# Design review: a minibinder against a Burkholderiaceae thioesterase

The target was a thioesterase from Burkholderiaceae.

Target sequence: MSEIRGFDVGPSEWLLSESPFVVRRRVKWGECDPAGVVYTVNFSEYVISIVNRFYSYLLGSPSETAKDRNGFGTPVKALSFVFNRSLRPDECFDVSVAVGDVRERSFDLSMEATTKDGESVFSAKLSPICIERRERRSIPIPPKFRERLLEVASCRAVANTHAGD

Starting binder sequence: GDDEIIQRFFNRALAAGEPLSITVRLPEDDYDEDSDDLSGVTVESSQDSPEGKRALQLFARWLIRFRRKDFN

This is the structural model for those sequences.
């Protein structure tokens, strides 16, 4: 009978819900400055890590493998943040990911980070653009990827979570 | 270093009790993502002090370098 070691040691980031897409993350001390406040640059790393997890969900396999297999990339053309408060070591926060506008070659993602008590930490908006990787030229969003983006966009009304604390 | 400049600005802005908004826009599709040059990059902030301007430029360079991890 196997021990529970591999699943007892939780990662610092894990999926709570697929619809709505919500990821929980726990702040590690190594992500904080000497005063115990998260380094600003790490907010951008949180966003990218969670977006990559979202892409893996949409594509059904690890995001970089799936994008390589399908011959496209999704570099970000615009990124905005609204920071409302910082985070301290061992704080947990939840980040929701929603799909906004879906255009011919680009799309919008919005992210909302809240503490377990519902206090807003930050929000972010990303505007990725689809490119062909070899020559790095923009391309129309691949049809199956577009379909998944639109499915998530149409389902945002069910963002009510029933997870208890 | 650069991280300290960014961090001091961020911490001071949030200590004032007001949200800090930052928007970074990259130029059109033919932008060279391998360049550290910020030509054509737009950085906007809800706070536009001279001290904040330097911190925002450093933060934008961090984001550009971080995108290179996408291996495109």
């Amino acid at each position: 009978m196997s021990e529970i070691r591999g699943f007892d040691v939780g990662p610092s980031e894990w999926l709570l819900s697929e619809s709505p897409f919500v990821v929980r993350r726990r702040v590690k001390w190594g992500e904080c400055d000497p005063a115990g406040v998260v380094y600003t640059v790490n907010f951008s790393e949180y966003v990218i890590s969670i977006v990559n997890r979202f892409y893996s969900y949409l594509l059904g396999s690890p995001s970089e493998t799936a994008k390589d297999r399908n011959g496209f990339g999704t570099p970000v053309k615009a990124l905005s943040f609204v920071f409302n408060r910082s985070l301290r070591p061992d704080e947990c926060f939840d980040v929701s990911v929603a799909v906004g506008d879906v255009r011919e070659r680009s799309f919008d993602l919005s992210m909302e980070a809240t503490t377990k008590d519902g206090e807003s930490v930050f929000s972010a908006k990303l505007s990725p653009i689809c490119i062909e990787r070899r020559e790095r030229r923009s391309i129309p969003i691949p049809p199956k990827f577009r379909e998944r983006l639109l499915e998530v966009a149409s389902c945002r009304a069910v963002a009510n979570t029933h997870a208890g604390d | 270093g650069d991280d300290e400049i960014i961090q001091r600005f961020f911490n001071r802005a949030l200590a004032a009790g007001e949200p800090l908004s930052i928007t970074v826009r990259l130029p059109e599709d033919d932008y060279d993502e391998d360049s550290d040059d910020l030509s054509g990059v737009t950085v906007e902030s809800s706070q536009d002090s001279p001290e904040g301007k330097r911190a925002l430029q450093l933060f934008a360079r961090w984001l550009i370098r971080f995108r290179r991890k996408d291996f495109n």

Every structure and effect on binding described here came from computation rather than experiment.

## The two helices

The mutant combining Q7R, F10Y, I22W and W62V was predicted to weaken affinity and was set aside. In the parent sequence, binder Gln7 hydrogen-bonded to target Asp33 and Thr40, binder Phe10 and Ile22 met target Phe83, and binder Trp62 covered target Val41 and Glu45. The mutant could not be placed reliably, so the cause remained unclear.

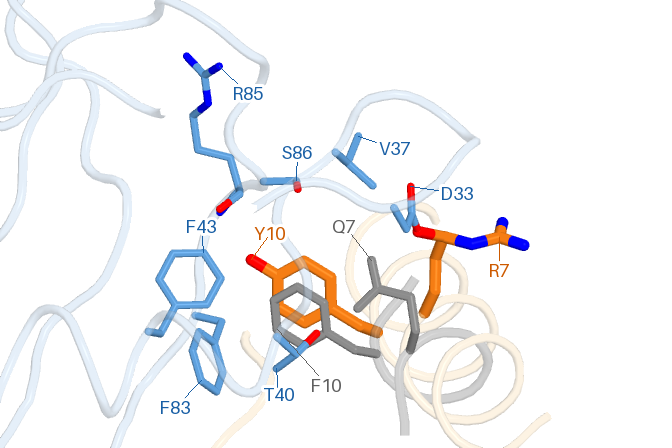
Q7R and F10Y near target Asp33, Thr40 and Phe83, with old side chains gray, new ones orange and target residues blue. Only one of the repeated predictions is pictured each time, with dashes for its possible hydrogen bonds; the description keeps to bonds found in a majority of the models.

Our model estimated that N11D, L14Q, F59K and F66Q together diminished binding, and the parent sequence stayed. The mutant's position was again uncertain. Plausible liabilities were an acid replacing the asparagine that hydrogen-bonded to target Asp33, and polar groups replacing three hydrophobic side chains that lay against target Phe83, Phe81 and Ile48.

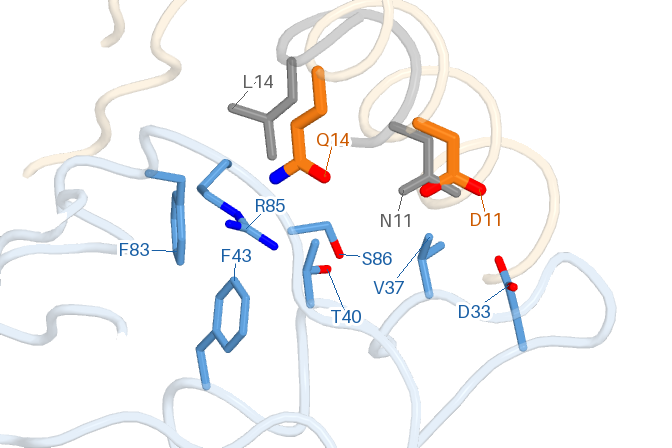
L14Q and N11D near target Asp33, Phe83 and Arg85.

## The paired strand and the end of helix 2

In the modelled complex, I22W alone enhanced affinity and was adopted. Binder Trp22 kept the backbone hydrogen bond to target Phe81 and the contact with Phe83, while also reaching target Thr40. The larger ring probably buried more surface.

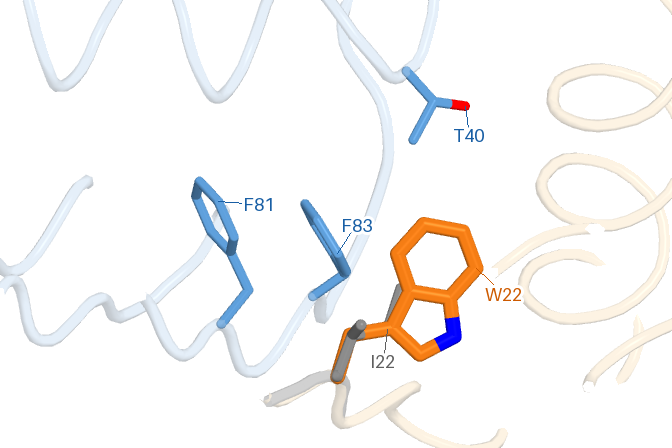
I22W beside target Thr40, Phe81 and Phe83.

The R67M mutant was expected to bind far more tightly than the parent sequence and replaced it. Binder Arg67 had hydrogen-bonded to the backbone of target Val76. Met67 bonded there through its own backbone and nestled against target Val76, Ala78 and Leu79, a nonpolar patch that likely suited methionine better than a charged group. Binder Tyr31 also gained contacts with target Lys77 and Ile129.

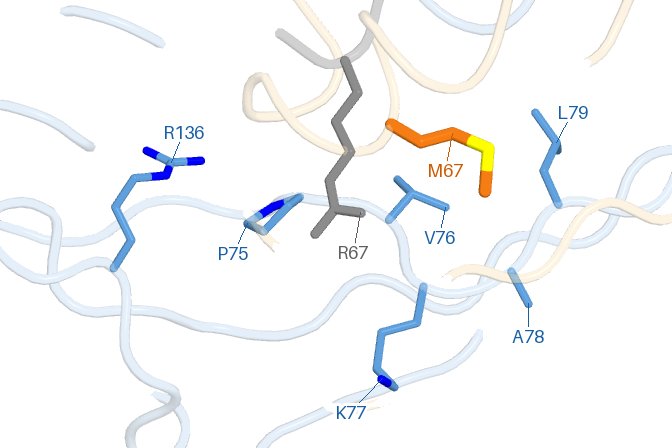
R67M beside target Val76, Ala78 and Leu79.

The mutant carrying L20I, R25E, E28D and F71M showed reduced predicted binding and was dropped. Binder Phe71 had contacted target Val47, Ile48, Val51, Val76, Leu79 and Leu126, of which Met71 retained only Ile48 and Val76. That loss may have outweighed a new salt bridge from binder Asp28 to target Lys77, although no mutation was isolated here. Binder positions 20 and 25 kept their contacts.

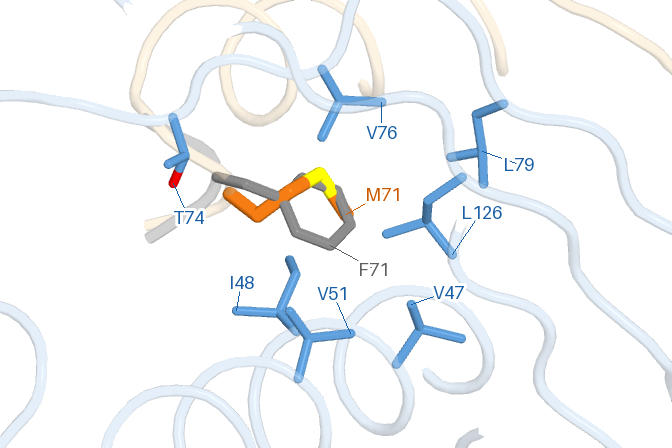
F71M among target Val47, Ile48, Val76 and Leu126.

With L14D, P19W, W22I and T23N, computed affinity fell far below that of the parent sequence, which was retained. Binder Asp14 formed a salt bridge with target Arg88 but gave up packing against Phe83 and Arg85. Binder Ile22 lacked the tryptophan's packing, Asn23 lost a hydrogen bond to target Ser80, and binder Trp19 remained peripheral. Reduced hydrophobic cover around target Phe83 was one possible cause.

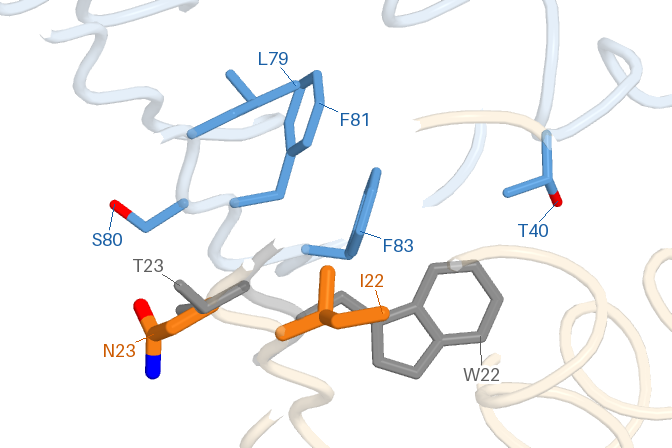
W22I and T23N near target Thr40, Ser80 and Phe83.

Combining W22I, Y31F, D70K and F71M improved predicted affinity, and this mutant became the parent sequence. Binder Asp70 had made salt bridges with target Lys67 and Arg133 but sat near the like-charged Glu64. Its replacement, Lys70, paired with target Glu45 and leaned on Ile48. Binder Met71 touched fewer residues than phenylalanine had, but made a backbone hydrogen bond to target Val76. Binder Phe31 kept much of the tyrosine's packing, and Ile22 kept only its backbone bond.

Better charge matching may have helped, but no single mutation could be credited. W22I and F71M had each appeared in a rejected mutant, so those rejections had not ruled them out.

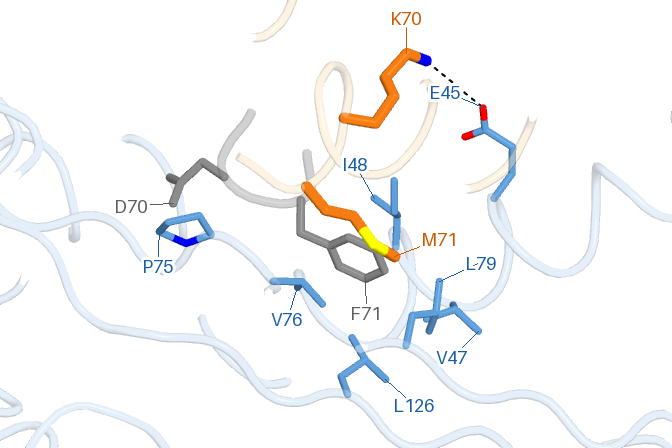
F71M and D70K near target Glu45, Ile48 and Val76.

## The rim and the helical faces

Our model estimated that E18D made little difference to binding, and it was not kept. Binder Glu18 had only grazed target Phe83, and the shorter Asp18 made no lasting contact, so little seemed at stake.

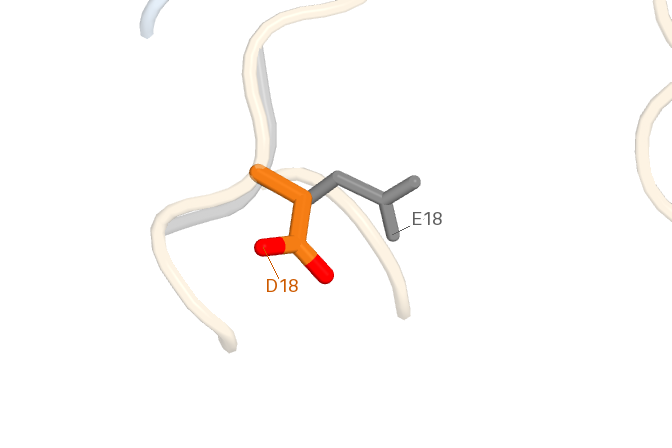
E18D, with no target residue close enough to draw.

In the modelled complex, F66Y was roughly affinity-neutral and was not adopted. Binder Tyr66 gained a hydrogen bond to target Glu45 but lost contact with Ile48, while binder Lys70 lost its salt bridge to the same glutamate. These changes may have cancelled out.

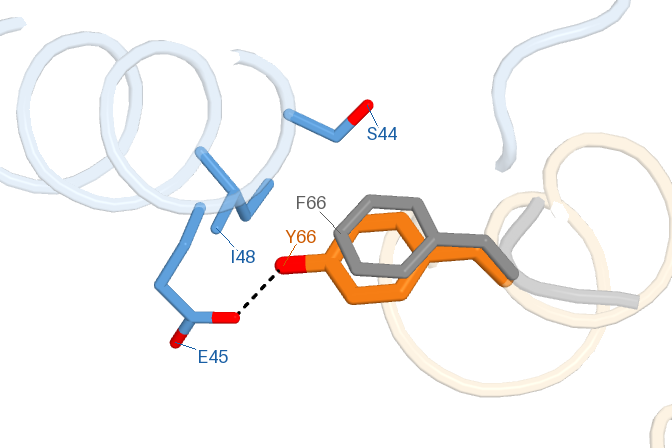
F66Y beside target Ser44, Glu45 and Ile48.

The L14K mutant was expected to bind more weakly than the parent sequence and was rejected. Binder Leu14 had spanned target Phe83 through Ser86, whereas lysine touched only Asn84 and Arg85. This suggested a preference for a nonpolar side chain against target Phe83; a positive charge near Arg85 may have added to the cost.

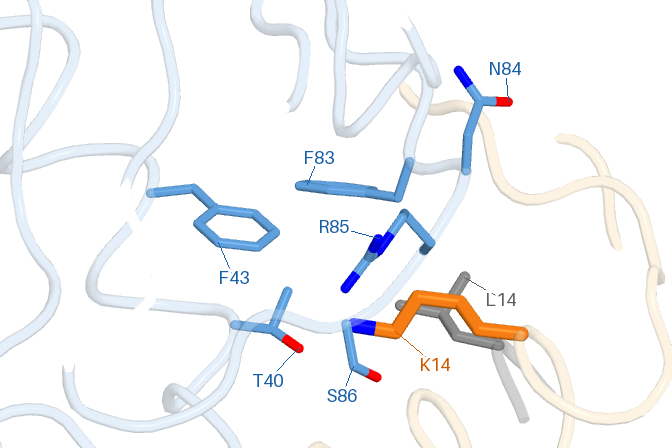
L14K near target Phe83, Asn84, Arg85 and Ser86.

The F66M mutant showed essentially unchanged predicted binding, and phenylalanine stayed. Binder Met66 lost target Ser44 but still rested on Glu45 and Ile48, suggesting that an aromatic ring was dispensable here.

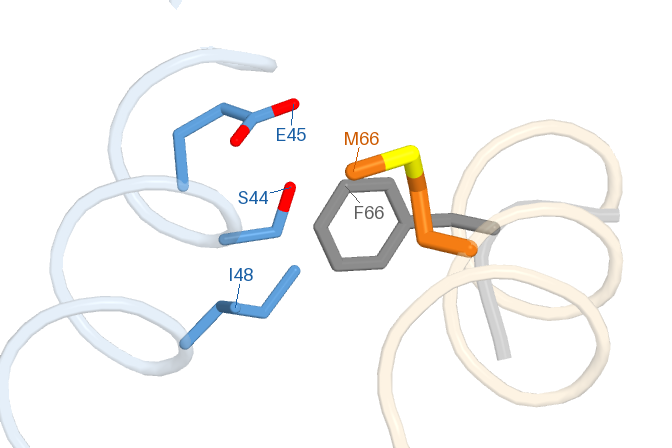
F66M beside target Ser44, Glu45 and Ile48.

With Q7Y, computed affinity was neither clearly raised nor lowered, and the parent sequence stood. Binder Tyr7 lost the glutamine's hydrogen bonds to target Asp33, Val38 and Thr40, and lay against Asp33, Pro34 and Tyr39. Ring packing perhaps compensated for the polar network.

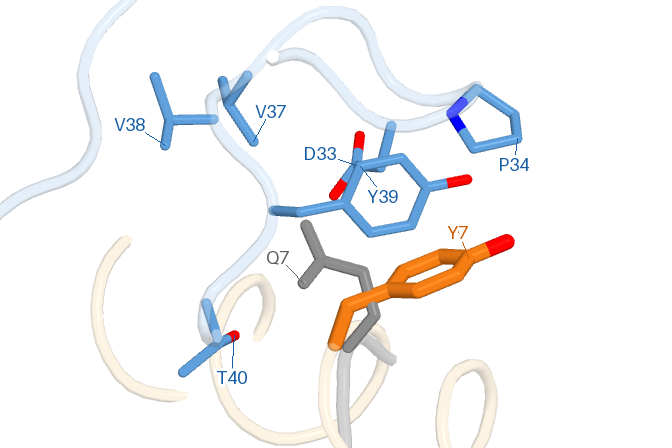
Q7Y near target Asp33, Pro34, Tyr39 and Thr40.

Together, F10Y, L14M, L20W and L63Y were predicted to weaken affinity greatly and were discarded. Binder Tyr10, Met14 and Trp20 all still touched target Phe83. Binder Tyr10 and Tyr63 gained hydrogen bonds to the target backbone at Arg85 and Val76, respectively, and position 63 shifted from target Phe81 to Leu79. These contacts did not explain so large a loss, though crowding by bulkier rings was conceivable.

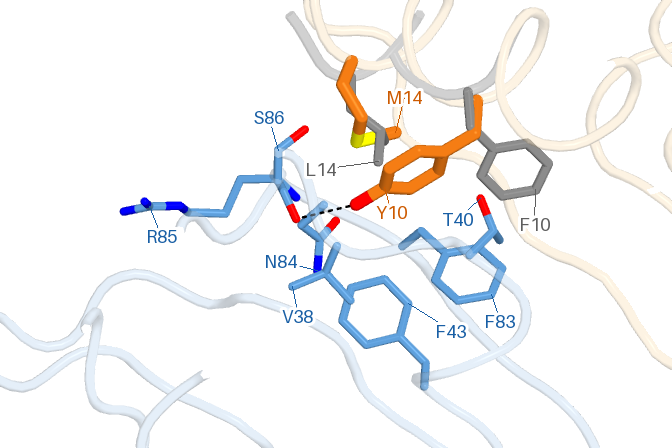
F10Y and L14M near target Thr40, Phe43, Phe83 and Arg85.

## The strand and its following loop

Our model estimated that N11R, I22N, P27E and D30E jointly diminished binding, so none was kept. Binder Arg11 gained a salt bridge with target Asp33, and binder Asn22 preserved the strand pairing. In the binder's loop, however, neither new glutamate held on to target Lys77, and binder Phe31 lost target Ile131. A loosened loop or greater polarity at position 22 could have been responsible.

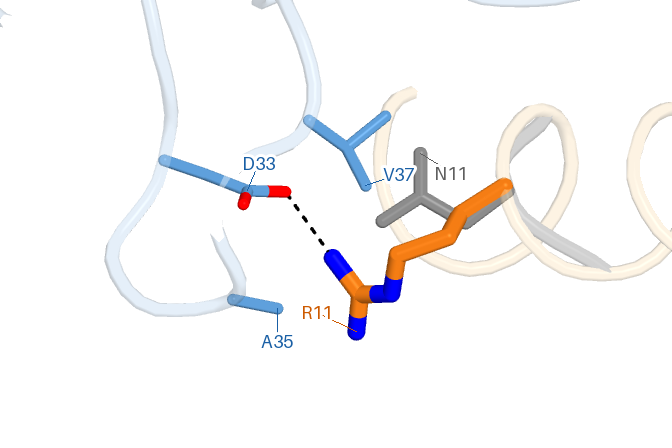
N11R near target Asp33, Ala35 and Val37.

In the modelled complex, T23V was about neutral for affinity and was not carried forward. Valine, similar in shape to threonine, still touched target Ser80 but could not hydrogen-bond through its side chain. Either that bond mattered little, or new packing between binder Ile22 and target Phe81 offset its loss.

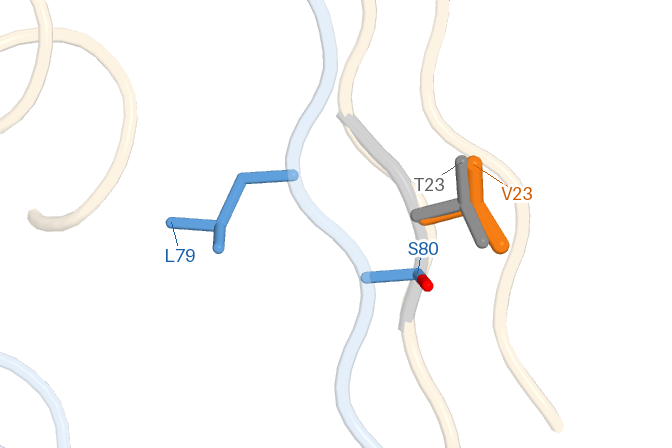
T23V beside target Leu79 and Ser80.

The mutant with P27Q, F31M, F66H and K70R was expected to bind more weakly than the parent sequence and was dropped. Binder Phe31 had sat against target Pro75, Lys77, Ile131 and Arg136, whereas neither binder Met31 nor Gln27 found a stable partner. Binder His66 and Arg70 both still engaged target Glu45 and Ile48, making the loop the likelier, though unproven, source of the loss.

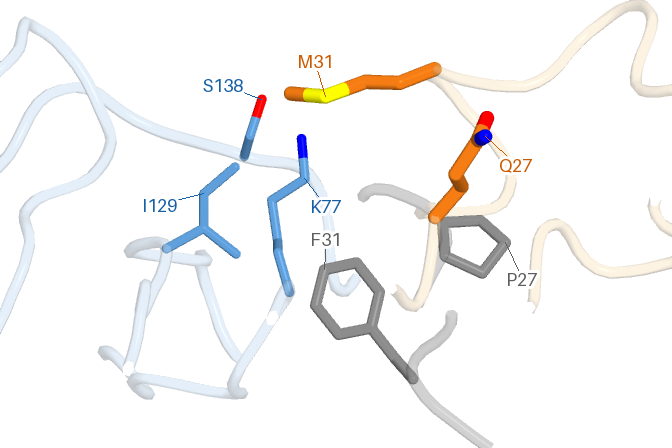
F31M and P27Q near target Lys77, Ile129 and Ser138, with the old binder laid onto the new pose.

The L20I mutant showed about the same predicted binding, and leucine was retained. Both isomers made a backbone hydrogen bond to target Phe83 and packed against it, so the position of the branch appeared unimportant.

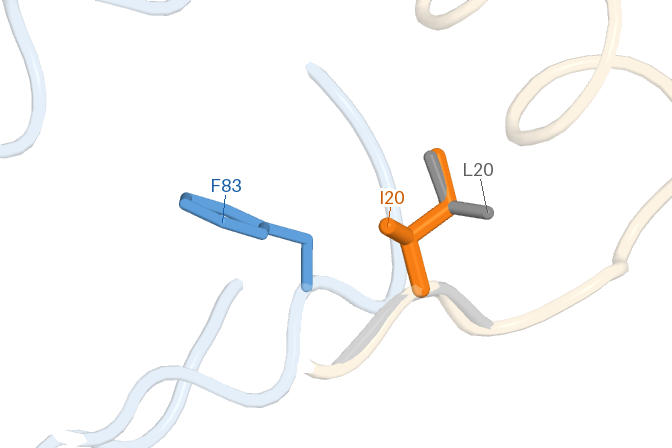
L20I beside target Phe83.

## The whole interface

The best design carried Y31F, R67M, D70K and F71M, with binder position 22 back at isoleucine. Its interface was modelled with confidence, and its predicted binding was far better than that of the starting design.

Final binder sequence: GDDEIIQRFFNRALAAGEPLSITVRLPEDDFDEDSDDLSGVTVESSQDSPEGKRALQLFARWLIRFMRKKMN

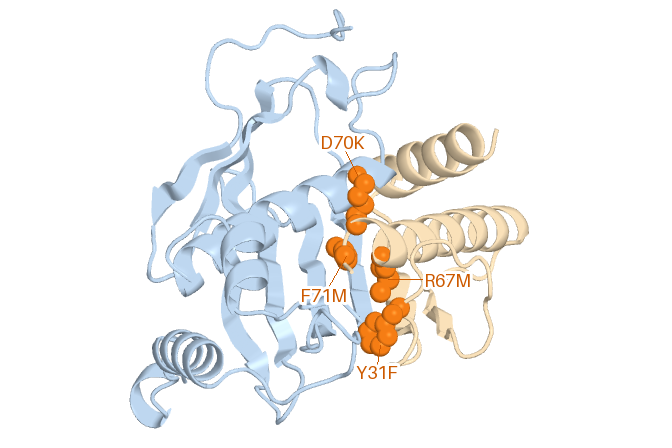
The final complex, with the target pale blue, the binder pale orange and side chains that differ from the start shown as orange spheres.

The predictions favored a binder whose strand paired, through the backbone at positions 20, 22, 24 and 26, with target Phe83, Phe81, Leu79 and Lys77. The clearest side-chain preferences were for methionine at binder position 67, against target Val76, Ala78 and Leu79, and leucine at 14, against target Phe83. Tryptophan at binder position 22 helped alone, though the best design lacked it. Combined mutations gave weaker support for an aromatic loop anchor at binder position 31, hydrophobic residues at 10, 59 and 71, and a positive charge at 70 facing target Glu45.

The modelled binder tolerated tyrosine at 7, aspartate at 18, isoleucine at 20, valine at 23, and tyrosine or methionine at 66. The predictions argued against a charge at 14, stripping the loop of its contacts around target Lys77, and enlarging several packed side chains at once. Added hydrogen bonds and salt bridges were no reliable route to tighter predicted binding when hydrophobic packing was lost along the way.